The target was a response regulator from Carboxylicivirga.

Target sequence: MKKQQRLKYYLVDDSSEFIEAIKLYIEYELKGTIIGSSSDGKLAISDNRIFDADVIIMDIVMKYLDGFSTSTILTETNPQLKIIAVTNSQEYITKRQLLSSGFSGCICKNCAFEELPLAISRVFEGKYHFSSDLLIDN

Starting nanobody, numbered sequentially along the chain: QVQLVESGGGLVRTGGSLRLSCAASGSTSGIVFMKWYRQAPGLQREWIATIFRDGRVEYASSVEGRFTGSRENEETVYLYLNNLEPEDTAVYYCEVLVLKGFRYYWGQGTQVTVSS

Folding the sequences together gives this model.
């Protein structure tokens, strides 16, 4: 019976603490499956598993290849990918930068446990989700 | 409710060793990670180590090689302090992220005093 489908997640972040926390949150609270993770954008685009993800959760500030560049590369060839950016609340980021890089949303890392369910829901409805706590622009 | 209890602090001479412990009790449903911090008087709190569910430990550069973290069980971790120096004098705090509700909790700390 396929009444419930577990969403597949791919995580891109150089923080082991954040990866561990979000991985467990997804598995235990969201009932999702983690199909892979990478510590930077260069590793992420080299991992074919990322293209099987229903949702990609991606840090913006990373070594080697940042989240803007990584998302641009991924969505250029796979525009259907749903990528939600995560960032520190003190970073200056514009909605225009996020949209032009192919992100479907952006949330604050400190609020991830509170906002991620809503962000995913909106993104799957075909909407964008940008956290009001970021206060970047419209 | 979750409670954290740190213990194992005390007075020790330079070059000495201590073992700190942090035990979580209450409605945790499990631990995501436990972290050690310390705070000396008049200074900002300093992250020391993070002990993950699988037992892997990450350390601040200031203590790497001298301090060792380990996980005793799901709710208890240790921090072994070796080759202690006077600058290690501080209150050592434990912070935990628990699975139930994905909430953070902090203890009240345990004092470590290193005499010359």
């Amino acid at each position: 019976m396929k009444k419930q489908q577990r969403l597949k997640y791919y995580l891109v972040d150089d923080s082991s603490e954040f990866i561990e926390a979000i991985k467990l949150y997804i598995e235990y609270e969201l009932k999702g499956t983690i199909i892979g993770s990478s510590s930077d954008g260069k590793l992420a685009i080299s991992d074919n598993r990322i293209f099987d993800a229903d949702v990609i959760i991606m840090d913006i500030v990373m070594k080697y290849l940042d989240g803007f560049s990584t998302s641009t590369i991924l969505t250029e060839t796979n525009p259907q990918l749903k990528i939600i950016a995560v960032t520190n609340s003190q970073e200056y980021i514009t909605k225009r930068q996020l949209l032009s890089s192919g992100f479907s949303g952006c949330i604050c890392k400190n609020c991830a446990f509170e906002e991620l369910p809503l962000a995913i829901s909106r993104v799957f409805e075909g909407k964008y989700h940008f956290s009001s706590d970021l206060l970047i622009d419209n | 409710q979750v409670q954290l209890v740190e213990s194992g602090g005390g007075l020790v001479r330079t070059g000495g060793s201590l073992r700190l412990s942090c035990a979580a009790s209450g409605s945790t449903s499990g631990i995501v990670f436990m972290k050690w911090y310390r705070q000396a008087p008049g200074l900002q709190r300093e992250w020391i180590a993070t002990i993950f569910r699988d037992g892997r430990v990450e350390y601040a550069s200031s203590v790497e090689g001298r301090f060792t973290g380990s996980r005793e069980n799901e709710e208890t971790v240790y921090l072994y302090l070796n080759n202690l120096e006077p600058e290690d004098t501080a209150v050592y705090y434990c912070e935990v992220l628990v699975l139930k509700g994905f909430r953070y909790y902090w203890g009240q700390g345990t004092q470590v005093t290193v005499s010359s």

All structures and effects described here were computational predictions, assessed at the binding interface, and none was measured.

The first variant carried Thr50→Ile in the binder's CDR2, where the threonine had only grazed target Glu17. Predicted binding after this change was better than that of the starting design. Ile50 packed against Glu17, and binder Leu97 gained a contact with target Ala21. The larger, nonpolar side chain probably reached the aliphatic part of the glutamate more effectively. This variant became the reference, the design on which further changes were made and against which they were judged.

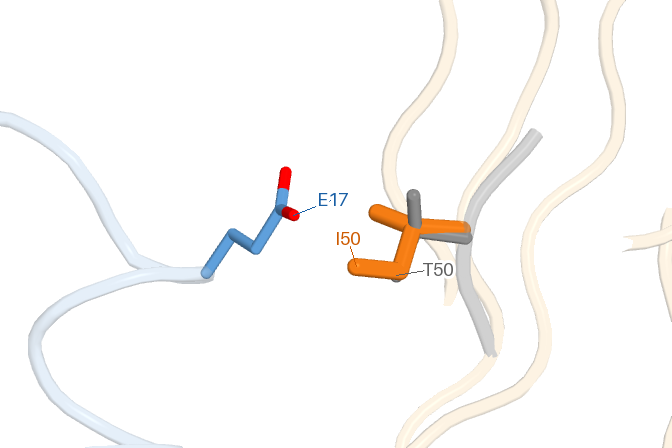
Thr50→Ile is shown beside target Glu17, with the old side chain in gray, the new one in orange and the target residue in blue. The close-ups each come from a single predicted structure, whose polar contacts are dashed; the text follows the consensus of the predictions, so the two can differ.

Phe102→Tyr added a hydroxyl to a CDR3 ring that lay against target Leu24, Tyr25, Tyr28, Glu29 and Phe113. In terms of modelled binding, the variant was severely impaired. It could not be placed reliably on the target, so no new contacts could be assigned. With the ring in this largely hydrophobic setting, the hydroxyl may have lacked room or a hydrogen-bonding partner.

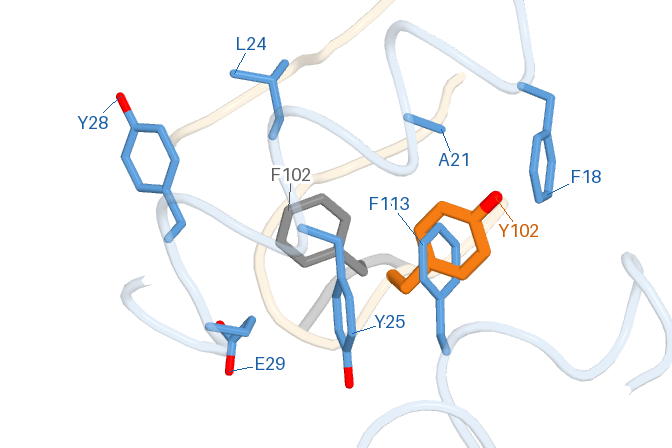
Phe102→Tyr is overlaid on the reference pose, among target residues including Leu24, Tyr25, Tyr28 and Phe113.

Phe102→Tyr + Tyr104→Arg combined the same change with replacement of a nearby CDR3 tyrosine that rested on target Phe113. There was reason to expect that the pair made binding much weaker. No dependable complex emerged. Both changes altered aromatic residues in contact with Phe113 and may have disturbed packing there, but Phe102→Tyr had been very costly alone, so the effect of the arginine could not be read from this variant.

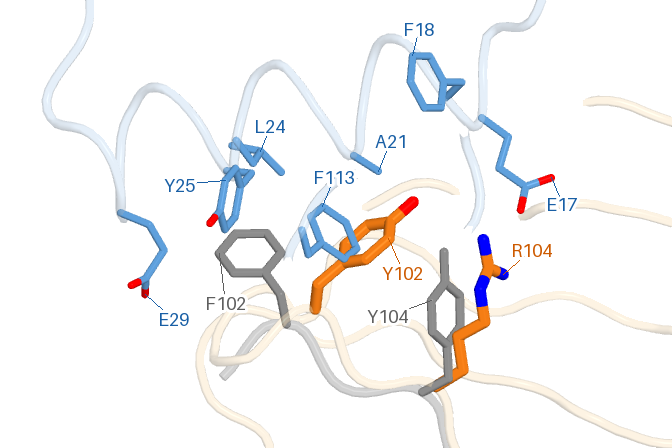
Phe102→Tyr + Tyr104→Arg is overlaid on the reference pose, near target Glu17, Leu24, Tyr25 and Phe113.

In CDR2, Phe52→Gln + Arg53→Pro replaced a ring that covered target Ser16, Glu17 and Glu20 and an arginine that brushed target Leu24 and Tyr28. Computational assessment placed the variant far below the reference. Its position on the target was uncertain. Glutamine would have removed a flat packing surface and proline could have altered the loop backbone, although the two effects were not separated.

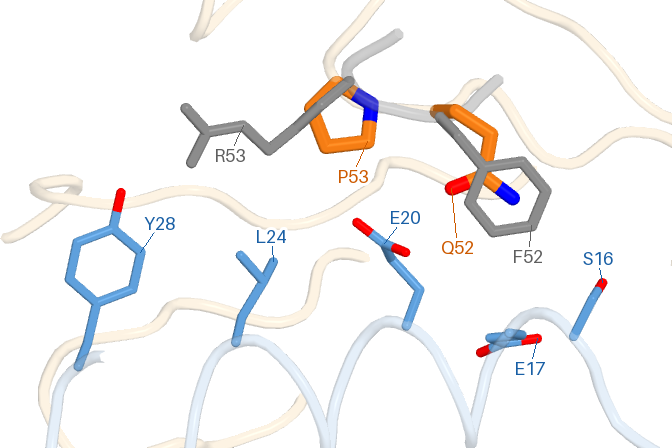
Phe52→Gln + Arg53→Pro is shown with target Ser16, Glu17, Glu20, Leu24 and Tyr28.

Leu97→Ile + Leu99→Ile + Phe102→Ile altered the hydrophobic face of CDR3. Binder Leu97 had touched target Ala21 and Phe113, Leu99 had touched target Leu24 and Tyr28, and Phe102 had spanned the patch around target Tyr25 and Phe113. For this combination, binding was expected to fall sharply. The prediction settled on no clear binding mode. Because all three positions remained nonpolar, shape probably mattered: isoleucine branches closer to the backbone than leucine and lacks the reach of phenylalanine.

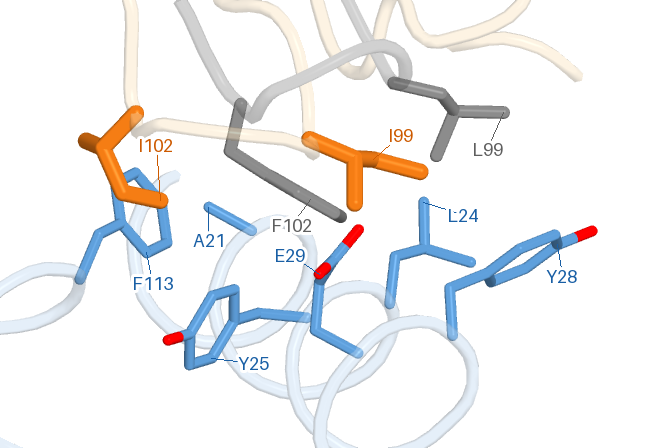
Leu99→Ile and Phe102→Ile are overlaid on the reference pose, with target Ala21, Leu24, Tyr25, Tyr28, Glu29 and Phe113.

Phe33→Ser put a small polar residue in place of a CDR1 ring that leaned on target Glu17. The variant was predicted to bind much less tightly than the reference. It yielded no trustworthy arrangement of the two proteins, which suggested that this reference relied on the ring's packing and had nothing to compensate for its removal.

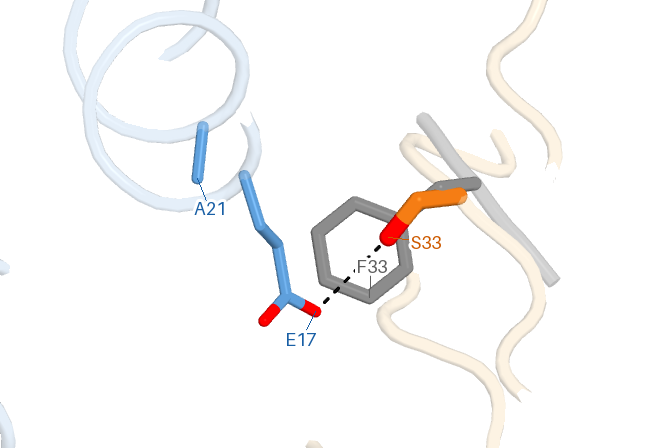
Phe33→Ser is shown next to target Glu17 and Ala21.

Gly30→Ile + Tyr104→Arg changed a CDR1 glycine with no consistent target contact and the CDR3 tyrosine that rested on target Phe113. Computed binding after these changes was better than that of the reference. Ile30 packed against target Tyr28, and Arg104 formed a salt bridge with target Glu17. Binder Arg53, Leu99 and Phe102 gained contacts with target Leu24, Tyr25 and Ala21, respectively, while binder Phe52 lost its contact with Glu17 and Leu97 withdrew from Ala21 and Phe113. The added hydrophobic contact and charge pair plausibly outweighed these losses, though neither change could be credited alone. Both joined Ile50 in the new reference.

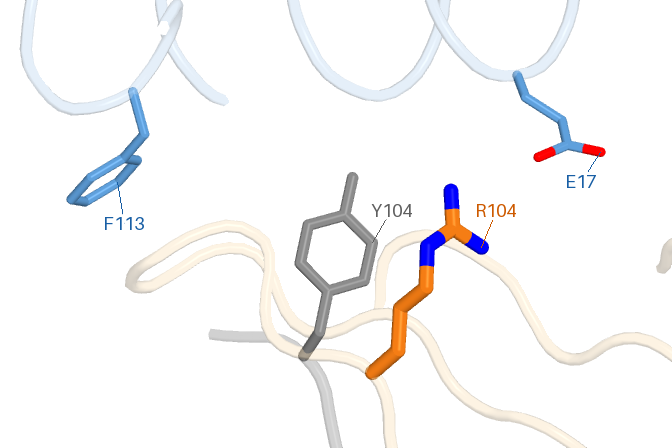
Tyr104→Arg is shown with target Glu17 and Phe113.

Phe52→Tyr + Glu58→Phe involved two CDR2 residues, of which Phe52 lay against target Ser16 and Glu20 and Glu58 was hydrogen-bonded to Ser16. The variant's predicted binding was greatly impaired. Tyr52 retained only the Glu20 contact and Phe58 found no steady partner, so neither engaged Ser16. Binder Asp54 also came close to the like-charged Glu20, and binder Phe102 lost contact with target Ile22 and Tyr25. The missing hydrogen bond, charge repulsion and reduced packing may all have contributed.

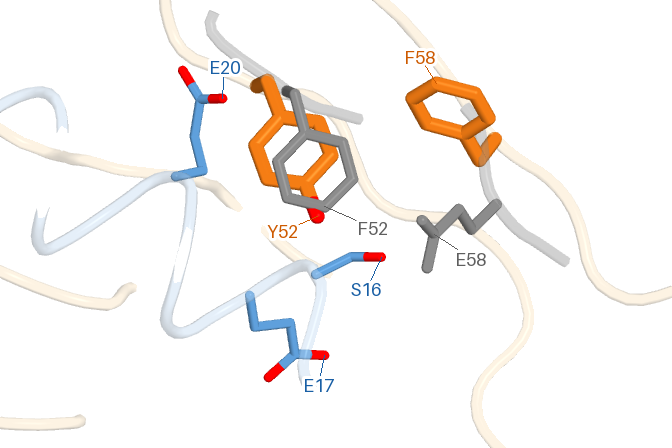
Phe52→Tyr + Glu58→Phe is shown beside target Ser16, Glu17 and Glu20.

Arg53→Leu + Leu99→Trp replaced two binder residues that both contacted target Leu24, with Leu99 also reaching target Tyr25. The calculations gave reason to expect much weaker binding. No reliable docked structure was obtained. Tryptophan may have been too bulky for the space against the target helix, but loss of the arginine's charge near an acidic surface was another possible cause.

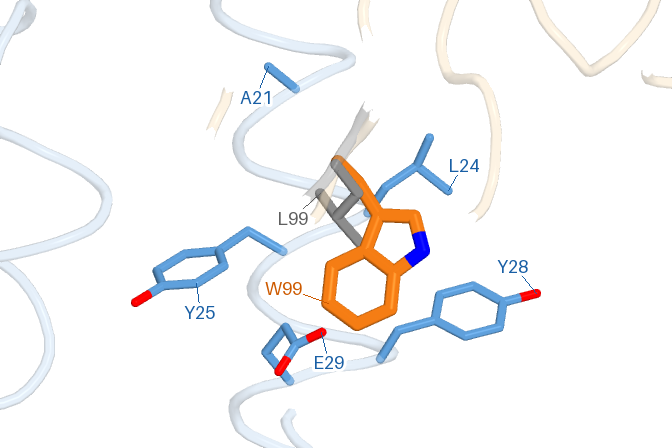
Leu99→Trp is overlaid on the reference pose, facing target Ala21, Leu24, Tyr25, Tyr28 and Glu29.

The next variant was Phe52→Leu + Leu99→Tyr + Lys100→Trp. In the reference, Phe52 met target Ser16 and Glu20, Leu99 met target Leu24 and Tyr25, and Lys100 only skimmed target Phe113. The prediction ranked this combination far below the reference. Its contacts could not be established. Removing a ring from CDR2 while adding two to CDR3 could have spoiled the fit of either loop, and no single change could be held responsible.

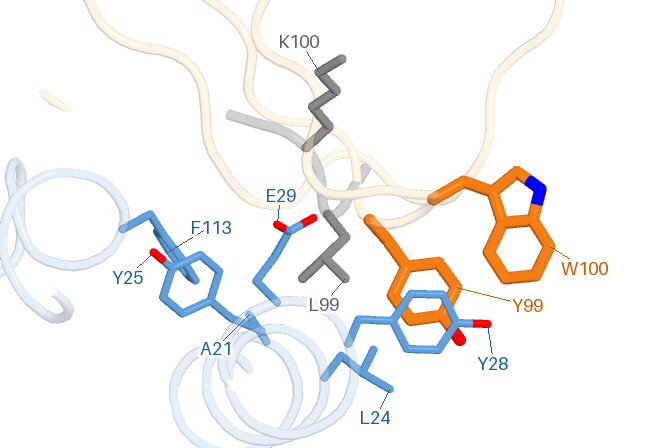
Leu99→Tyr and Lys100→Trp are shown among target residues including Leu24, Tyr25, Tyr28 and Phe113.

Lys35→Asn shortened and neutralized a binder side chain that both packed against target Glu17 and formed a salt bridge with it. For this change, binding was expected to fall. Asn35 still reached Glu17 through a hydrogen bond, but binder Glu95 now lay close to the same carboxylate. The lysine's positive charge had probably served both to attract Glu17 and to offset the neighbouring acid, which a neutral amide could not do.

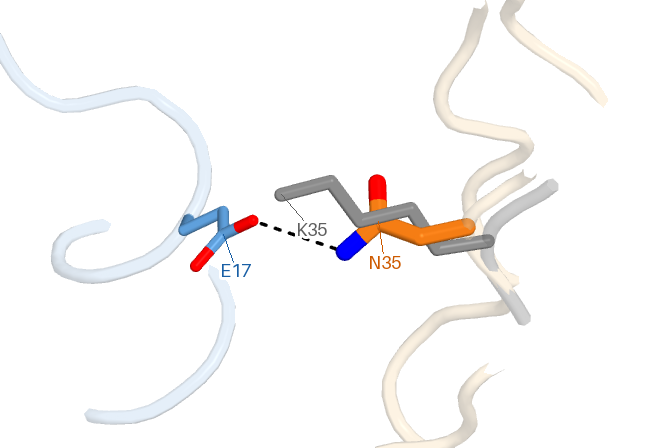
Lys35→Asn is shown with target Glu17.

Phe52→Ile changed only the CDR2 ring that sat over target Ser16 and Glu20. As modelled, the variant bound far less tightly than the reference. It had no well-defined orientation on the target. Hydrophobicity alone thus appeared insufficient at this position, where a flat ring probably fitted the helix surface better than a branched chain. This agreed with the glutamine, tyrosine and leucine variants, although each of those had carried other changes.

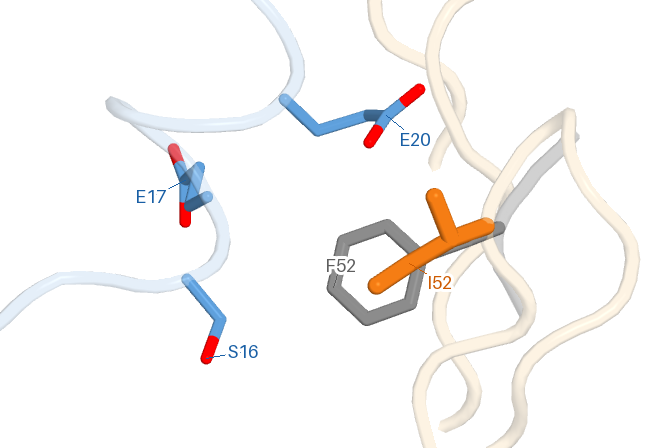
Phe52→Ile is shown against target Ser16, Glu17 and Glu20.

Phe33→Tyr + Leu99→Ala added a hydroxyl to the CDR1 ring on target Glu17 and trimmed the CDR3 leucine on target Leu24 and Tyr25. Predicted binding after these changes was much worse than that of the reference. The complex was too uncertain for its contacts to be interpreted. Alanine may have left a gap against the hydrophobic part of the helix, although a contribution from Tyr33 could not be excluded.

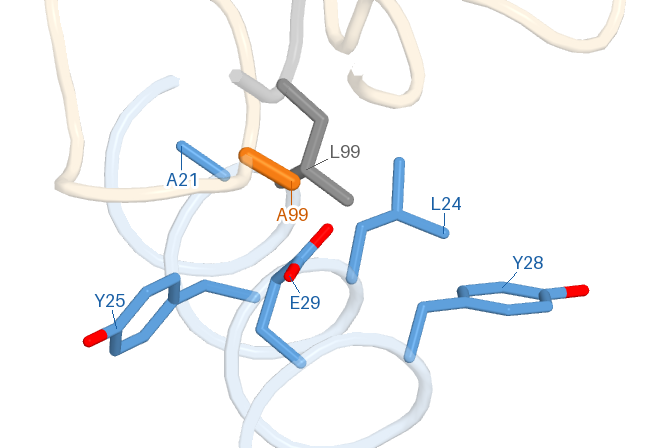
Leu99→Ala is shown opposite target Ala21, Leu24, Tyr25, Tyr28 and Glu29.

Ile30→Tyr introduced an aromatic residue at the CDR1 position that contacted target Tyr28. In the computed comparison, binding was strongly impaired. No credible placement of the binder was found. Although two tyrosines can stack favorably, this site seemed to accommodate a compact aliphatic side chain more readily than a longer, more polar ring.

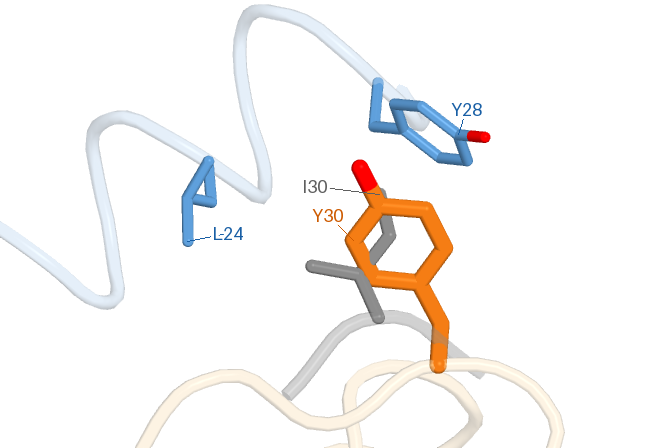
Ile30→Tyr is shown near target Leu24 and Tyr28.

Phe33→Ser + Val98→Ile + Phe102→Tyr combined changes in CDR1 and CDR3. In the reference, Phe33 leaned on target Glu17, Val98 had no consistent target contact, and Phe102 lay among target Ala21, Ile22, Tyr25, Ala112 and Phe113. There was reason to expect that the combination made binding stronger, and it became the reference. Ser33 formed a hydrogen bond with Glu17, while Tyr102 packed against target Ala21, Asn110, Cys111 and Phe113 and hydrogen-bonded to Asn110. Ile98 made no steady contact, leaving its role unexplained. Binder Phe52 and Leu97 gained packing against Glu17, although binder Glu95 also approached that negative charge.

Phe33→Ser and Phe102→Tyr had each been strongly disfavored in an earlier reference, so their effects appeared to depend on context. Arg104 now provided another hold on Glu17, which may have made the ring at position 33 dispensable. The ring at position 102 had also shifted toward the target loop, where a hydroxyl could find a partner. Cooperation among the three new changes was equally possible.

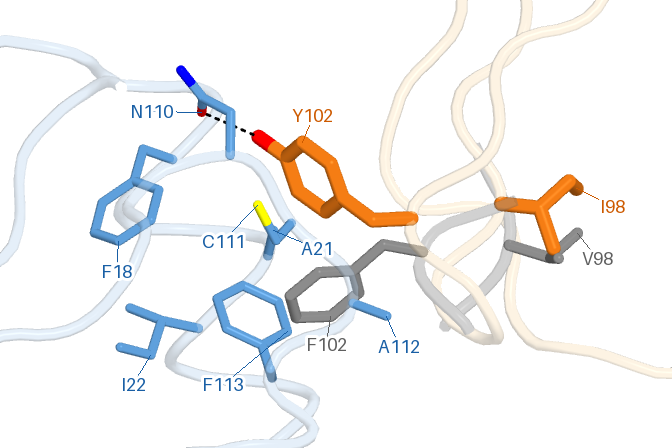
Phe102→Tyr and Val98→Ile are shown with target residues including Ala21, Asn110, Cys111 and Phe113.

The best design overall carried Gly30→Ile + Phe33→Ser + Thr50→Ile + Val98→Ile + Phe102→Tyr + Tyr104→Arg. It was predicted to bind far better than the starting nanobody, and its interface was modelled with confidence.

Final sequence: QVQLVESGGGLVRTGGSLRLSCAASGSTSIIVSMKWYRQAPGLQREWIAIIFRDGRVEYASSVEGRFTGSRENEETVYLYLNNLEPEDTAVYYCEVLILKGYRRYWGQGTQVTVSS

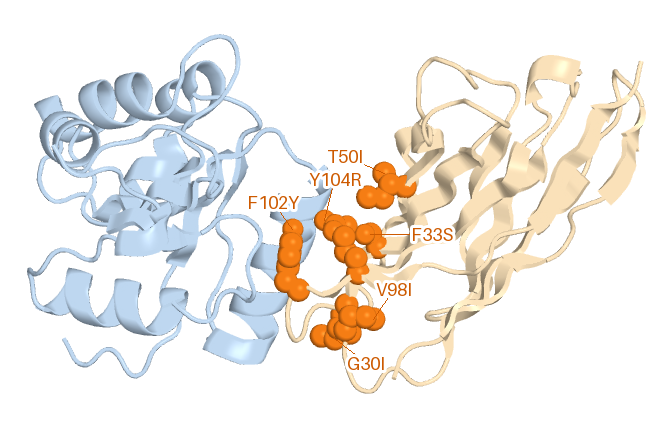
The whole final complex is shown with the target in pale blue, the binder in pale orange and the side chains that differ from the start as orange spheres.

Taken together, the predictions favored a binder that met the acidic end of the target helix with positive charges, hydrogen bonds and close packing. Target Glu17 was central, forming salt bridges with binder Lys35 and Arg104, a hydrogen bond with Ser33, and packing contacts with Ile50, Phe52 and Leu97. Beside it, binder Arg56 paired with target Glu20, binder Glu58 hydrogen-bonded to target Ser16, and the Phe52 ring covered both target residues. Farther along the helix, the surface formed by target Ala21, Leu24, Tyr25 and Tyr28 favored medium-sized aliphatic side chains, supplied by binder Ile30, Val32 and Leu99, with additional packing from Arg53. An aromatic residue at binder position 102 bridged the helix and the target loop from Asn110 to Phe113.

The predictions argued against removing the charge of binder Lys35, replacing Phe52 or putting tyrosine at position 30. Variants that replaced Leu99, Arg53 or Glu58 also fared poorly, though these changes were tested only in combinations. Ser33 and Tyr102 were favored only together, alongside Ile98 and with Ile30 and Arg104 already present, so the predictions supported them as part of that set and not as independent improvements.